# Designing an antibody Fv against a helix-turn-helix DNA binding domain protein

Target sequence: MTAPGCRVDPAMEVIGAASAALASQFADHPQCPPLVGATENVRFLAGDGAPLAAWDSHAKGGKRGCAEPFVWVRAMRRFRSATFPRETLDQNPCSLPKVLAVELGVAWCAVIADRPDRAPKFEDLAREAEVSMDTAWRLENAMCAAAKTLTGQERQVGTDTVVPYGPEGGIIAWSGVIYASY

Starting heavy and light chains, each numbered sequentially: VH: QVQLQESGPGLVKPSETLSLTCTVSGYSDAGDQFWGWIRQPPGKGLEWIGSIPNPVLAYYNPSLKTRVTISVDTSKNQFSLKLSSVTAADTAVYYCAREQFLPTSDFGDITVITLIWGQGTMVTVSS VL: QSALTQPPSASGSPGQSVTISCTGTSSDIGGYNYVSWYQQHPGKAPKLMIYENSFRHSGVPDRFSGSKSGNTASLTVSGLQAEDEADYYCSSNTNSFEVVFGGGTKLTVL

Predicted starting complex, target first:
């Protein structure tokens, strides 16, 4: 990404901290392995909505798309803020502090029935719910670890709600948002 | 299987910049992995230099932070170390490494583990 | 820079057990930070032996074991063999990504 002699976009430091924290929480951790499975990859994505379009690359690019969770960071908004973390529309905006909103997310395969003509068993749905809660917990931990890193860099940092997606289209997920000055 | 090989000049003059490259084999994209640099002065212990968990964010030993840069070149499957303004104190064997990030035991922070070490390259700082 | 204290040397005869200590503070080993152990034979790169205090890395013989209590981590080598003669380093974190190593212990097999 970075060419020699070019300045690095300081917003990318926020992305990096979020990415590293996610990587730590979904790594292979033998004392307390993630129930959703482990991954070595945190994907950096663009876009204005859910990264479900990138899901196809995860499923096709991996040997077993459902064997690993799909873990990502996405830049949501970049804005000026006189009162963190609220967006400010002002005549002289270039002197106001800058804030990045970053989405952190985890998606994985929803449970499917043993037979194509039947609904999944309740015991499988209960296991899915347990995996889902563990995943949300680890996502919350990643958001807090990222916030600790960013606060240690003297930034203003805030976190927002972790919210579920699905199951829909064979996909189930959680995502949350960090706001950080850059 | 991942293999790491350091390369660069074995002799660097004082006040110049030490520049090393680690070539990664066994992966298709070095930018998707966690890399680090460690050094060992002759007859002494190991000293962590820094880690780069992604191409845009590196973390450095506070004692070296003002002089060190770690970067990744994904097109060549390489990552690099630059250490500016070297002195005789920077004479050491330099190791590149693949790292693993795990949580701390309370899940509130990050643990860094050095999984795979390169062979090491001796760099001597001398006139 | 070394925040972790190891004895400079340790020794044992073949078949015996040797324990190498690694002592830190309440802000590293004594807190939530995990300890790793690395073995380094002369002229070679270190290799990971133990991580997360007590978990053996793939391929490490089960005669190597790790533990942590209070501010002290320990590496125990049981059934000592000639090839275990090496330098051993502990490692932990002091903040987020900041990595520290112990000063190293030279293990001699008598």
């Amino acid at each position: 990404m970075t060419a020699p002699g070019c300045r690095v976009d300081p917003a990318m430091e926020v992305i990096g901290a979020a990415s590293a924290a996610l990587a730590s929480q979904f790594a292979d951790h033998p004392q307390c392995p993630p129930l959703v499975g482990a991954t070595e990859n945190v994907r950096f994505l663009a876009g204005d909505g859910a990264p479900l379009a990138a899901w196809d690359s995860h499923a096709k690019g991996g040997k077993r798309g459902c064997a690993e969770p799909f873990v990502w960071v996405r830049a949501m908004r970049r804005f000026r803020s006189a009162t963190f973390p609220r967006e400010t529309l002002d005549q002289n905006p270039c002197s106001l502090p800058k804030v990045l909103a970053v989405e952190l997310g985890v998606a994985w395969c929803a449970v499917i029935a043993d037979r194509p003509d039947r609904a999944p068993k309740f015991e499988d749905l209960a296991r899915e719910a347990e995996v889902s809660m563990d995943t949300a917990w680890r996502l919350e931990n990643a958001m807090c670890a990222a916030a600790k890193t960013l606060t240690g860099q003297e930034r203003q940092v805030g976190t927002d709600t972790v919210v579920p997606y699905g199951p829909e289209g064979g996909i189930i997920a959680w995502s949350g948002v960090i706001y950080a000055s850059y | 299987q991942v293999q790491l090989q350091e390369s660069g000049p074995g002799l660097v003059k004082p006040s110049e910049t030490l520049s090393l490259t680690c070539t990664v084999s066994g992966y298709s994209d070095a930018g998707d992995q966690f890399w680090g640099w460690i050094r060992q002065p002759p007859g002494k212990g190991l000293e962590w230099i820094g880690s780069i968990p992604n191409p845009v964010l590196a973390y450095y030993n506070p004692s070296l932070k003002t002089r060190v840069t770690i970067s990744v070149d994904t097109s060549k499957n390489q990552f690099s170390l630059k250490l500016s303004s070297v002195t005789a104190a920077d004479t050491a064997v330099y190791y590149c490494a693949r790292e693993q990030f795990l949580p701390t035991s309370d899940f509130g922070d990050i643990t860094v583990i050095t999984l795979i070490w390169g062979q090491g390259t001796m760099v001597t700082v001398s006139s | 820079q070394s925040a972790l204290t190891q004895p400079p040397s340790a020794s044992g005869s073949p078949g015996q057990s040797v324990t190498i200590s690694c002592t830190g503070t309440s802000s590293d080993i004594g807190g939530y930070n995990y300890v790793s152990w690395y073995q380094q034979h002369p002229g070679k790169a270190p290799k990971l032996m133990i991580y997360e205090n007590s978990f053996r890395h793939s391929g490490v013989p089960d005669r190597f074991s790790g533990s942590k209590s209070g501010n002290t981590a320990s590496l125990t080598v049981s059934g000592l063999q000639a090839e275990d003669e090496a330098d051993y380093y502990c490692s932990s974190n002091t903040n987020s990504f900041e990595v520290v190593f112990g000063g190293g212990t030279k293990l001699t097999v008598l």

All structures and outcomes here are computed predictions, plausible but not confirmed by measurement.

## Round 1

Problem: What happens to predicted binding with heavy F107G/D109S?

Solution: It gets much weaker, and the starting design remains the parent. Heavy F107, in CDR-H3, packs against target C32, W137 and N141, and its backbone hydrogen-bonds to target Q25. Heavy D109 rests against target K148. The variant has no reliable pose. Glycine removes a broad ring and loosens the backbone, while serine removes a negative charge beside a lysine, so either could be responsible.

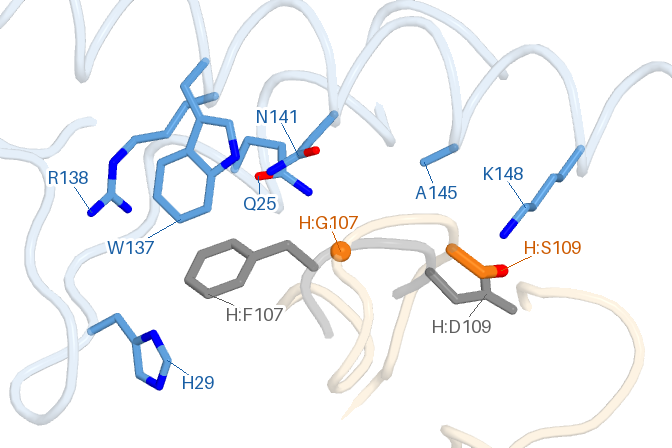
Heavy F107G/D109S near target Q25, W137, N141 and K148, with old side chains gray, new ones orange and target residues blue. Throughout, dashed lines are the polar contacts of just the one model drawn; the discussion ignores those that don't recur across predictions.

## Round 2

Problem: Is predicted binding lost with heavy N54S/R98N?

Solution: Yes, it declines sharply, and the parent stays. Heavy N54, in CDR-H2, only grazes target S19, whereas heavy R98, in CDR-H3, forms a salt bridge with target E40. The variant cannot be placed with confidence. Asparagine lacks arginine's reach and charge, making the salt bridge a natural suspect, though neither substitution is tested alone.

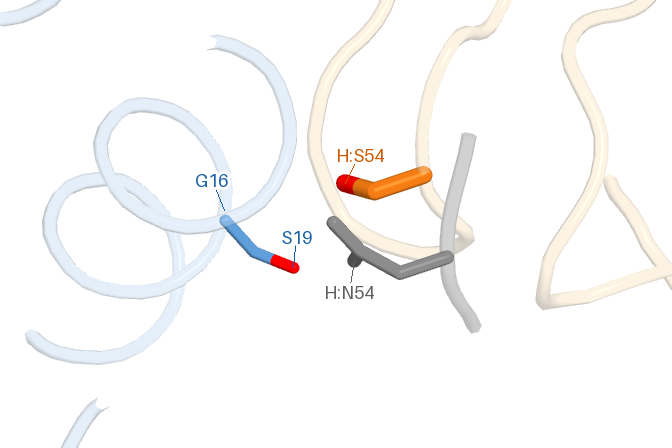
Heavy N54S beside target G16 and S19.

## Round 3

Problem: Does heavy L57I/F101K undermine the parent's predicted hold on the target?

Solution: Yes, severely, so both substitutions are dropped. Heavy L57, in CDR-H2, lies against target G16, and heavy F101, in CDR-H3, covers target A20 and S24. No dependable pose emerges afterward. These small helix residues offer lysine no countercharge, and isoleucine's branch near the backbone may fit differently from leucine's. The two effects cannot be separated.

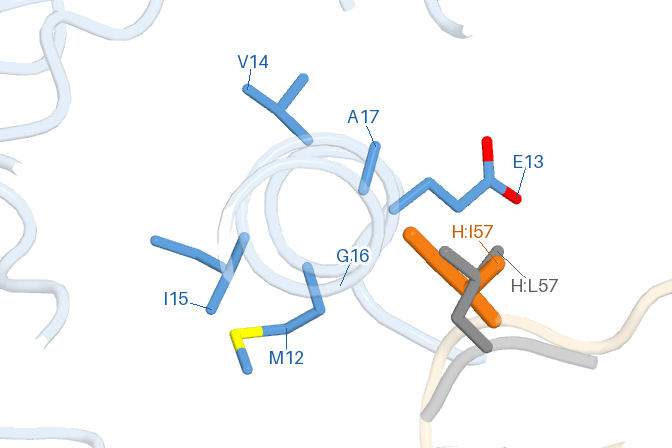
Heavy L57I near target M12, E13 and G16, with the variant laid onto the parent's pose.

## Round 4

Problem: In which direction is heavy L57N expected to shift affinity?

Solution: Downward; predicted affinity drops steeply, and the parent stands. Leucine's packing on target G16 gives way to an uncertain pose. Asparagine has a similar outline but ends in an amide, which may be poorly suited to the bare helix surface that a glycine exposes.

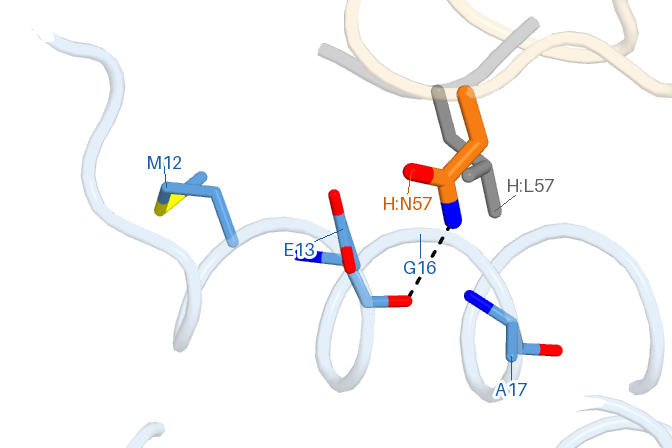
Heavy L57N near target M12, E13, G16 and A17.

## Round 5

Problem: Is predicted binding lower or higher after heavy D32T/P103L?

Solution: Lower, and the parent is kept. Heavy D32, in CDR-H1, makes a salt bridge with target R43, and heavy P103, in CDR-H3, packs on target H29. The variant's placement is unresolved. Threonine gives up the charge and leucine gives up proline's backbone constraint, and either loss may matter.

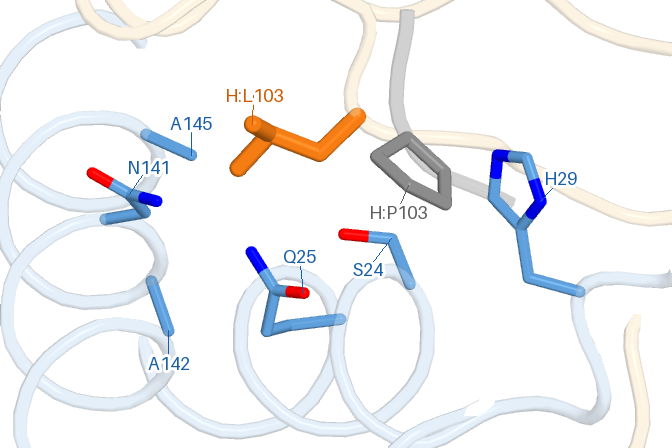
Heavy P103L near target S24, Q25 and H29.

## Round 6

Problem: Is the heavy N54D/light Y34F variant predicted to strengthen or weaken binding?

Solution: It is predicted to weaken it greatly, so the parent is unchanged. Heavy N54 scarcely meets target S19, and light Y34, in CDR-L1, makes no consistent target contact. Such sparse contacts do not explain why the variant lacks a credible pose. The added charge or missing hydroxyl might act indirectly, through loop shape.

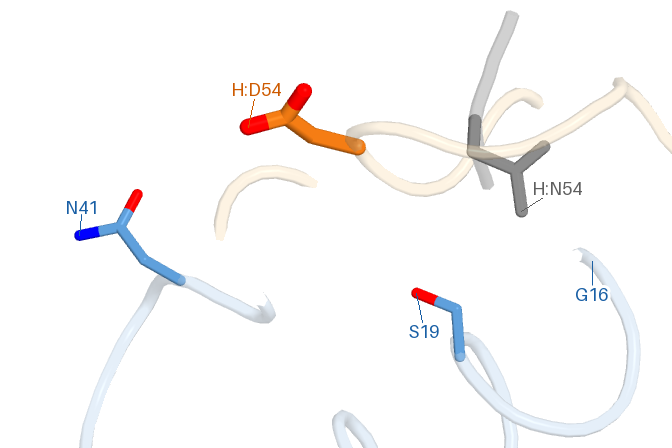
Heavy N54D near target G16, S19 and N41.

## Round 7

Problem: What happens to predicted binding if we go with heavy P53F/G108T?

Solution: It improves, and this variant becomes the parent. In CDR-H2, heavy P53 hardly reaches target A20, but phenylalanine packs on both S19 and A20 of that helix. In CDR-H3, heavy G108 only skims target A145 and K148. Threonine there packs on target C144 and hydrogen-bonds to target K148 through both backbone and side chain.

Elsewhere, heavy D29 gains a salt bridge with target R64 and the heavy G31 backbone bonds to target N41, while heavy D32 loses its bridge to target R43. Both substitutions plausibly fill underused space, but neither can be credited alone.

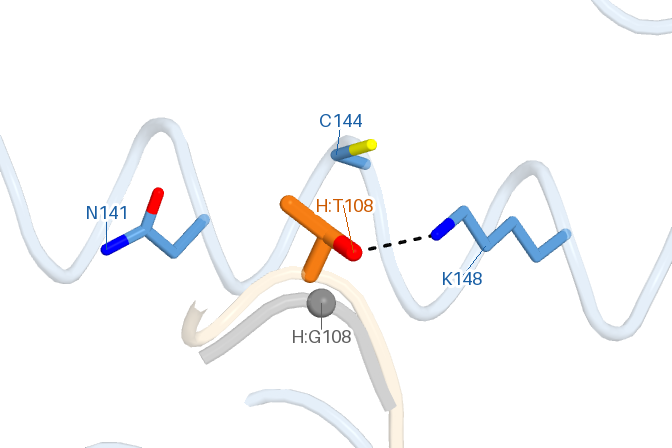
Heavy G108T beside target N141, C144 and K148.

## Round 8

Problem: Is predicted binding lost with heavy Q33R/light S96N?

Solution: No, it gains, and both substitutions pass into the new parent. Heavy Q33, in CDR-H1, makes only glancing contact with target E40, whereas the longer, positive arginine packs against it and forms a salt bridge. Light S96, in CDR-L3, brushes target T149, while asparagine hydrogen-bonds to target Q153.

The pose also shifts. Heavy D32 regains target R43 and packs on target N41, and heavy F53 reaches target V42. The new heavy D29 and G31 interactions disappear, as does heavy F107's packing on target N141. The benefit could come from either substitution or the repositioning.

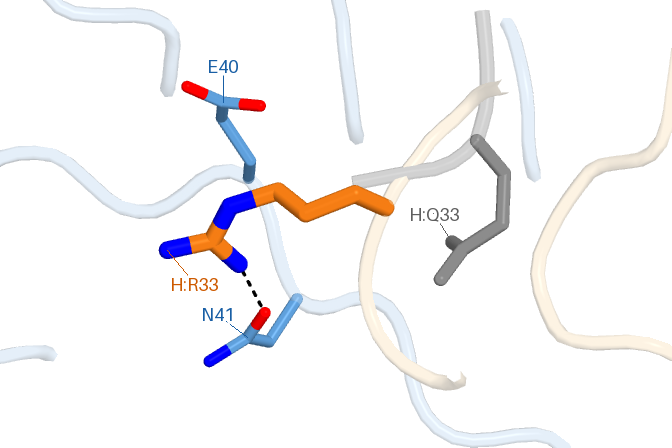
Heavy Q33R beside target E40 and N41.

## Round 9

Problem: Does heavy I52F/T108V undercut the parent's modelled binding?

Solution: Yes, badly, and neither substitution is retained. Heavy I52, in CDR-H2, has no stable target contact, while phenylalanine touches target M1. Heavy T108 only grazes target A145 and K148 in the parent's shifted pose, and valine packs on that lysine. Heavy V56 and F107 also add packing, but heavy N54 loses a hydrogen bond to the target V42 backbone. The larger ring might disturb CDR-H2, or threonine's hydroxyl might be missed; the contacts do not settle it.

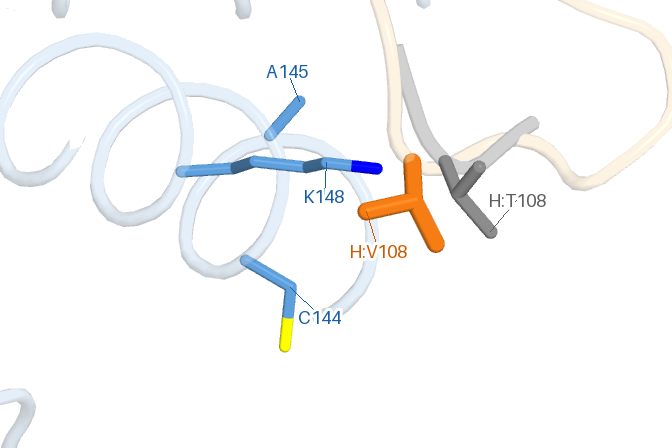
Heavy T108V beside target C144, A145 and K148.

## Round 10

Problem: Predict the direction in which heavy L102I shifts affinity.

Solution: Downward; computed affinity falls a long way, so the parent stays. Heavy L102, in CDR-H3, lightly touches target S24 and A27, while isoleucine packs on target H29. Heavy F34, V56 and P103 gain packing too. However, heavy F101 leaves target A23, heavy I110 leaves target A145, and the light N95 backbone loses its bond to target Q153. Branching next to the backbone may reshape CDR-H3 at the expense of more useful contacts.

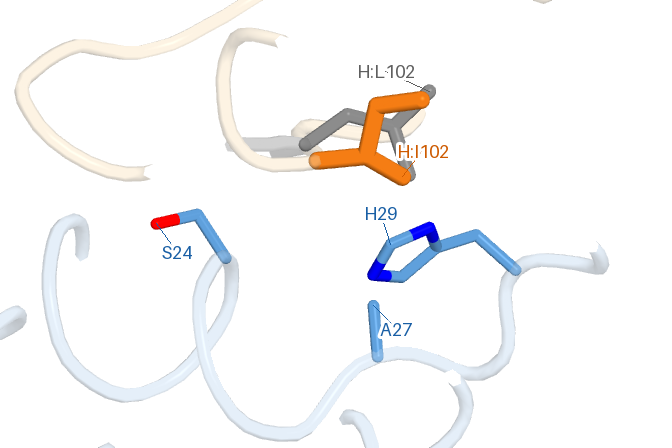
Heavy L102I near target S24, A27 and H29.

## Round 11

Problem: Is modelled binding lower or higher after heavy F101I?

Solution: Lower, and phenylalanine is kept. Both side chains pack on target A20, A23 and S24, but the pose moves. Heavy F53 and N54 lose their contacts with target V42, and heavy D109 loses a salt bridge with target K148. New contacts from heavy V56, F107 and T108 apparently fail to compensate. A flat ring may seat the binder on these small residues better than an aliphatic chain does.

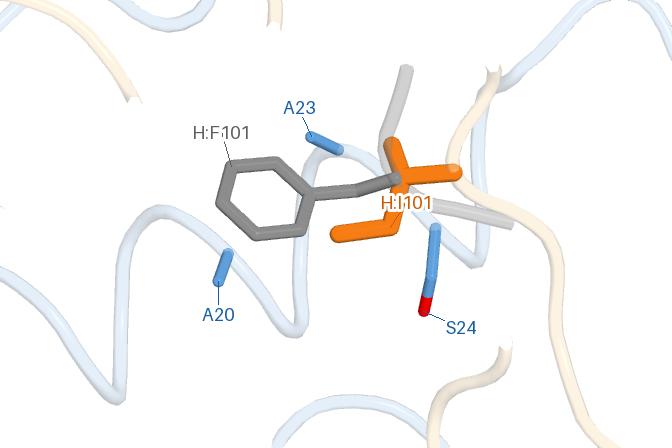
Heavy F101I against target A20, A23 and S24.

## Round 12

Problem: Is heavy L57H/L102H predicted to strengthen or weaken binding?

Solution: Neither; predicted binding stays about the same, and the parent is retained. Heavy position 57 trades packing on target G16 for faint contact with target V8, M12 and E13. Heavy position 102 remains peripheral, grazing target S24 and H29 instead of S24 and A27. Heavy D29 gains a bridge to target R64 and heavy V56 and F107 add packing, while heavy N54, F101 and I110 each lose a contact. These exchanges may balance, and they suggest that neither leucine is indispensable.

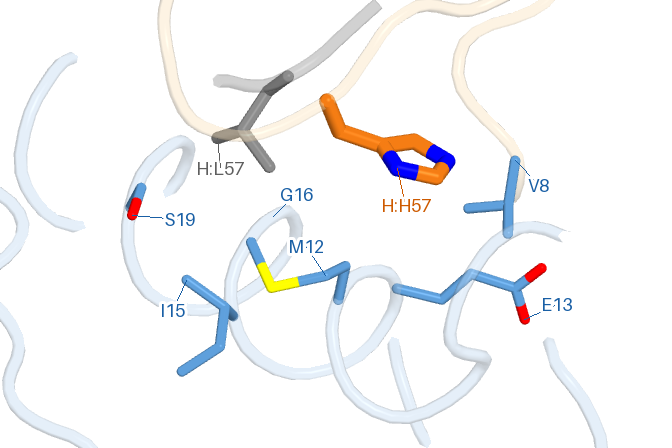
Heavy L57H near target V8, M12, E13 and G16.

## Round 13

Problem: What does light N96L do to predicted binding?

Solution: It improves it, giving a new parent. This CDR-L3 position exchanges a hydrogen bond to target Q153 for packing against the same residue. Meanwhile, heavy T108 gains a hydrogen bond to target K148 as heavy D109 loses its salt bridge there. Glutamine's methylene groups offer nonpolar surface, and covering them may be worth more than a hydrogen bond that competes with water.

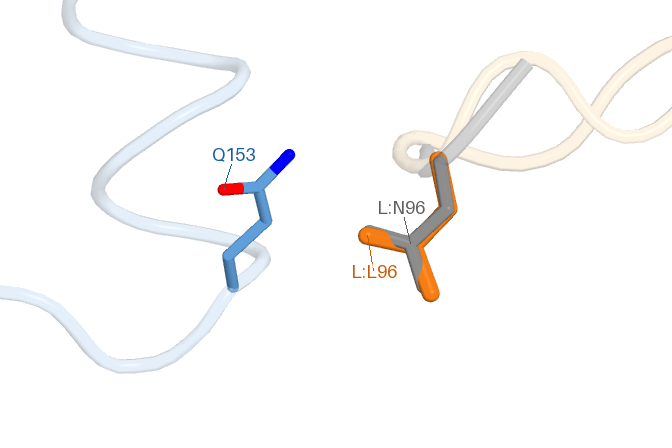
Light N96L beside target Q153.

## Round 14

Problem: Is computed binding lost with light N95Y?

Solution: No, it increases, and the variant becomes the parent. Light N95, also in CDR-L3, hydrogen-bonds to the target G152 backbone and uses its own backbone to bond with target Q153. Tyrosine keeps the latter bond and replaces the former with packing on target T149 and G152. The glycine likely leaves room for a ring to lie close against the helix.

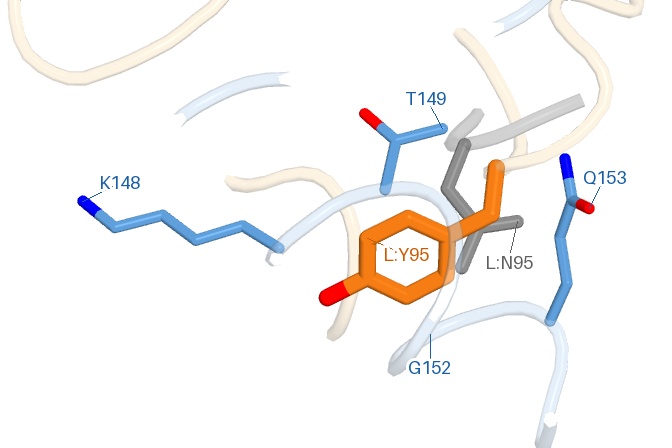
Light N95Y near target K148, T149, G152 and Q153.

## Round 15

Problem: Does heavy D32H/F101L undermine the parent's predicted binding?

Solution: Yes, greatly, and both substitutions are discarded. Heavy D32 packs on and hydrogen-bonds to target N41 and forms a salt bridge with target R43. Histidine packs along target N41, V42 and R43 and bonds to the V42 backbone, but the salt bridge is gone. Heavy L101 keeps target A20 and S24 but misses A23, which phenylalanine covers. Heavy F53 and L57 switch packing partners, and light Y95 takes over packing on target Q153 from light L96. The lost charge and the lost ring may both contribute.

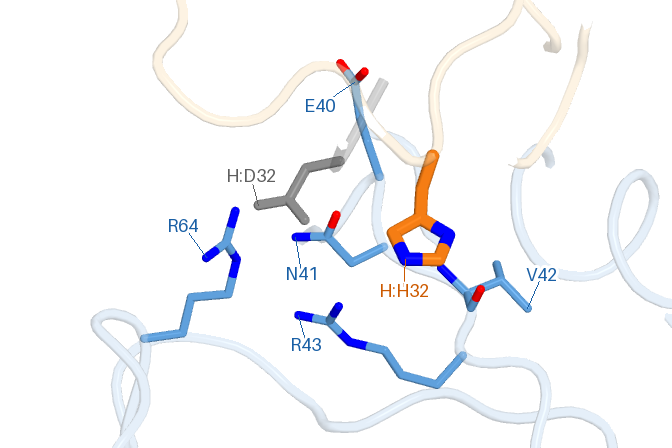
Heavy D32H near target N41, V42 and R43.

## The best design

The round 14 variant is the best overall, with a confidently modelled interface and much stronger predicted binding than the start. It carries heavy Q33R/P53F/G108T and light N95Y/S96L.

Final sequences: VH: QVQLQESGPGLVKPSETLSLTCTVSGYSDAGDRFWGWIRQPPGKGLEWIGSIFNPVLAYYNPSLKTRVTISVDTSKNQFSLKLSSVTAADTAVYYCAREQFLPTSDFTDITVITLIWGQGTMVTVSS VL: QSALTQPPSASGSPGQSVTISCTGTSSDIGGYNYVSWYQQHPGKAPKLMIYENSFRHSGVPDRFSGSKSGNTASLTVSGLQAEDEADYYCSSNTYLFEVVFGGGTKLTVL

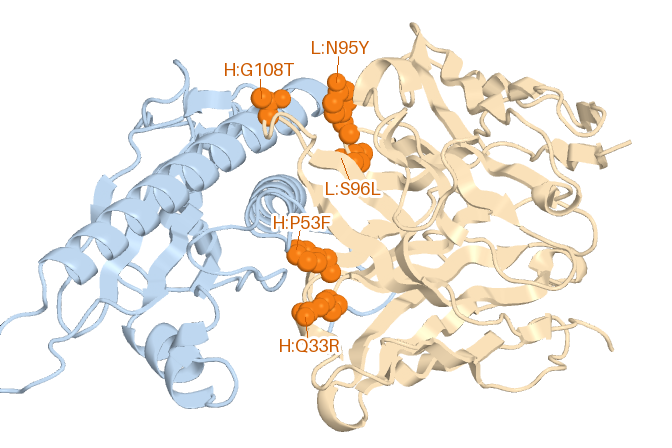
The whole final complex, with the target pale blue, the binder pale orange and side chains that differ from the start as orange spheres.

## What this target wants

The predictions favor broad nonpolar side chains over the small helix residues from target G16 to S24, supplied by heavy F53, L57, F101 and I110. The ring at heavy 101 outperforms isoleucine. Heavy P103 and F107 extend the packing to target H29, with F107 also reaching target C32 and W137.

Along the target loop from E40 to R43, the favored design matches charges: heavy R98 pairs with target E40, and heavy D32 with target R43. Heavy R33 packs on target E40, though it also sits near the like-charged target R64. Heavy Q100 and N54 add hydrogen bonds to target E40 and the V42 backbone.

On the helix from target K148 to Q153, the predictions favor an aromatic ring at light 95 and leucine at light 96, alongside light F97's packing and heavy T108's hydrogen bonds.

They argue against heavy L57N, F101I and L102I, each unfavorable alone. Removing the heavy F107 ring or the charges at heavy D32 and R98 also looks risky, though these are tested only in pairs. An extra local contact is no guarantee of stronger predicted binding when contacts elsewhere give way.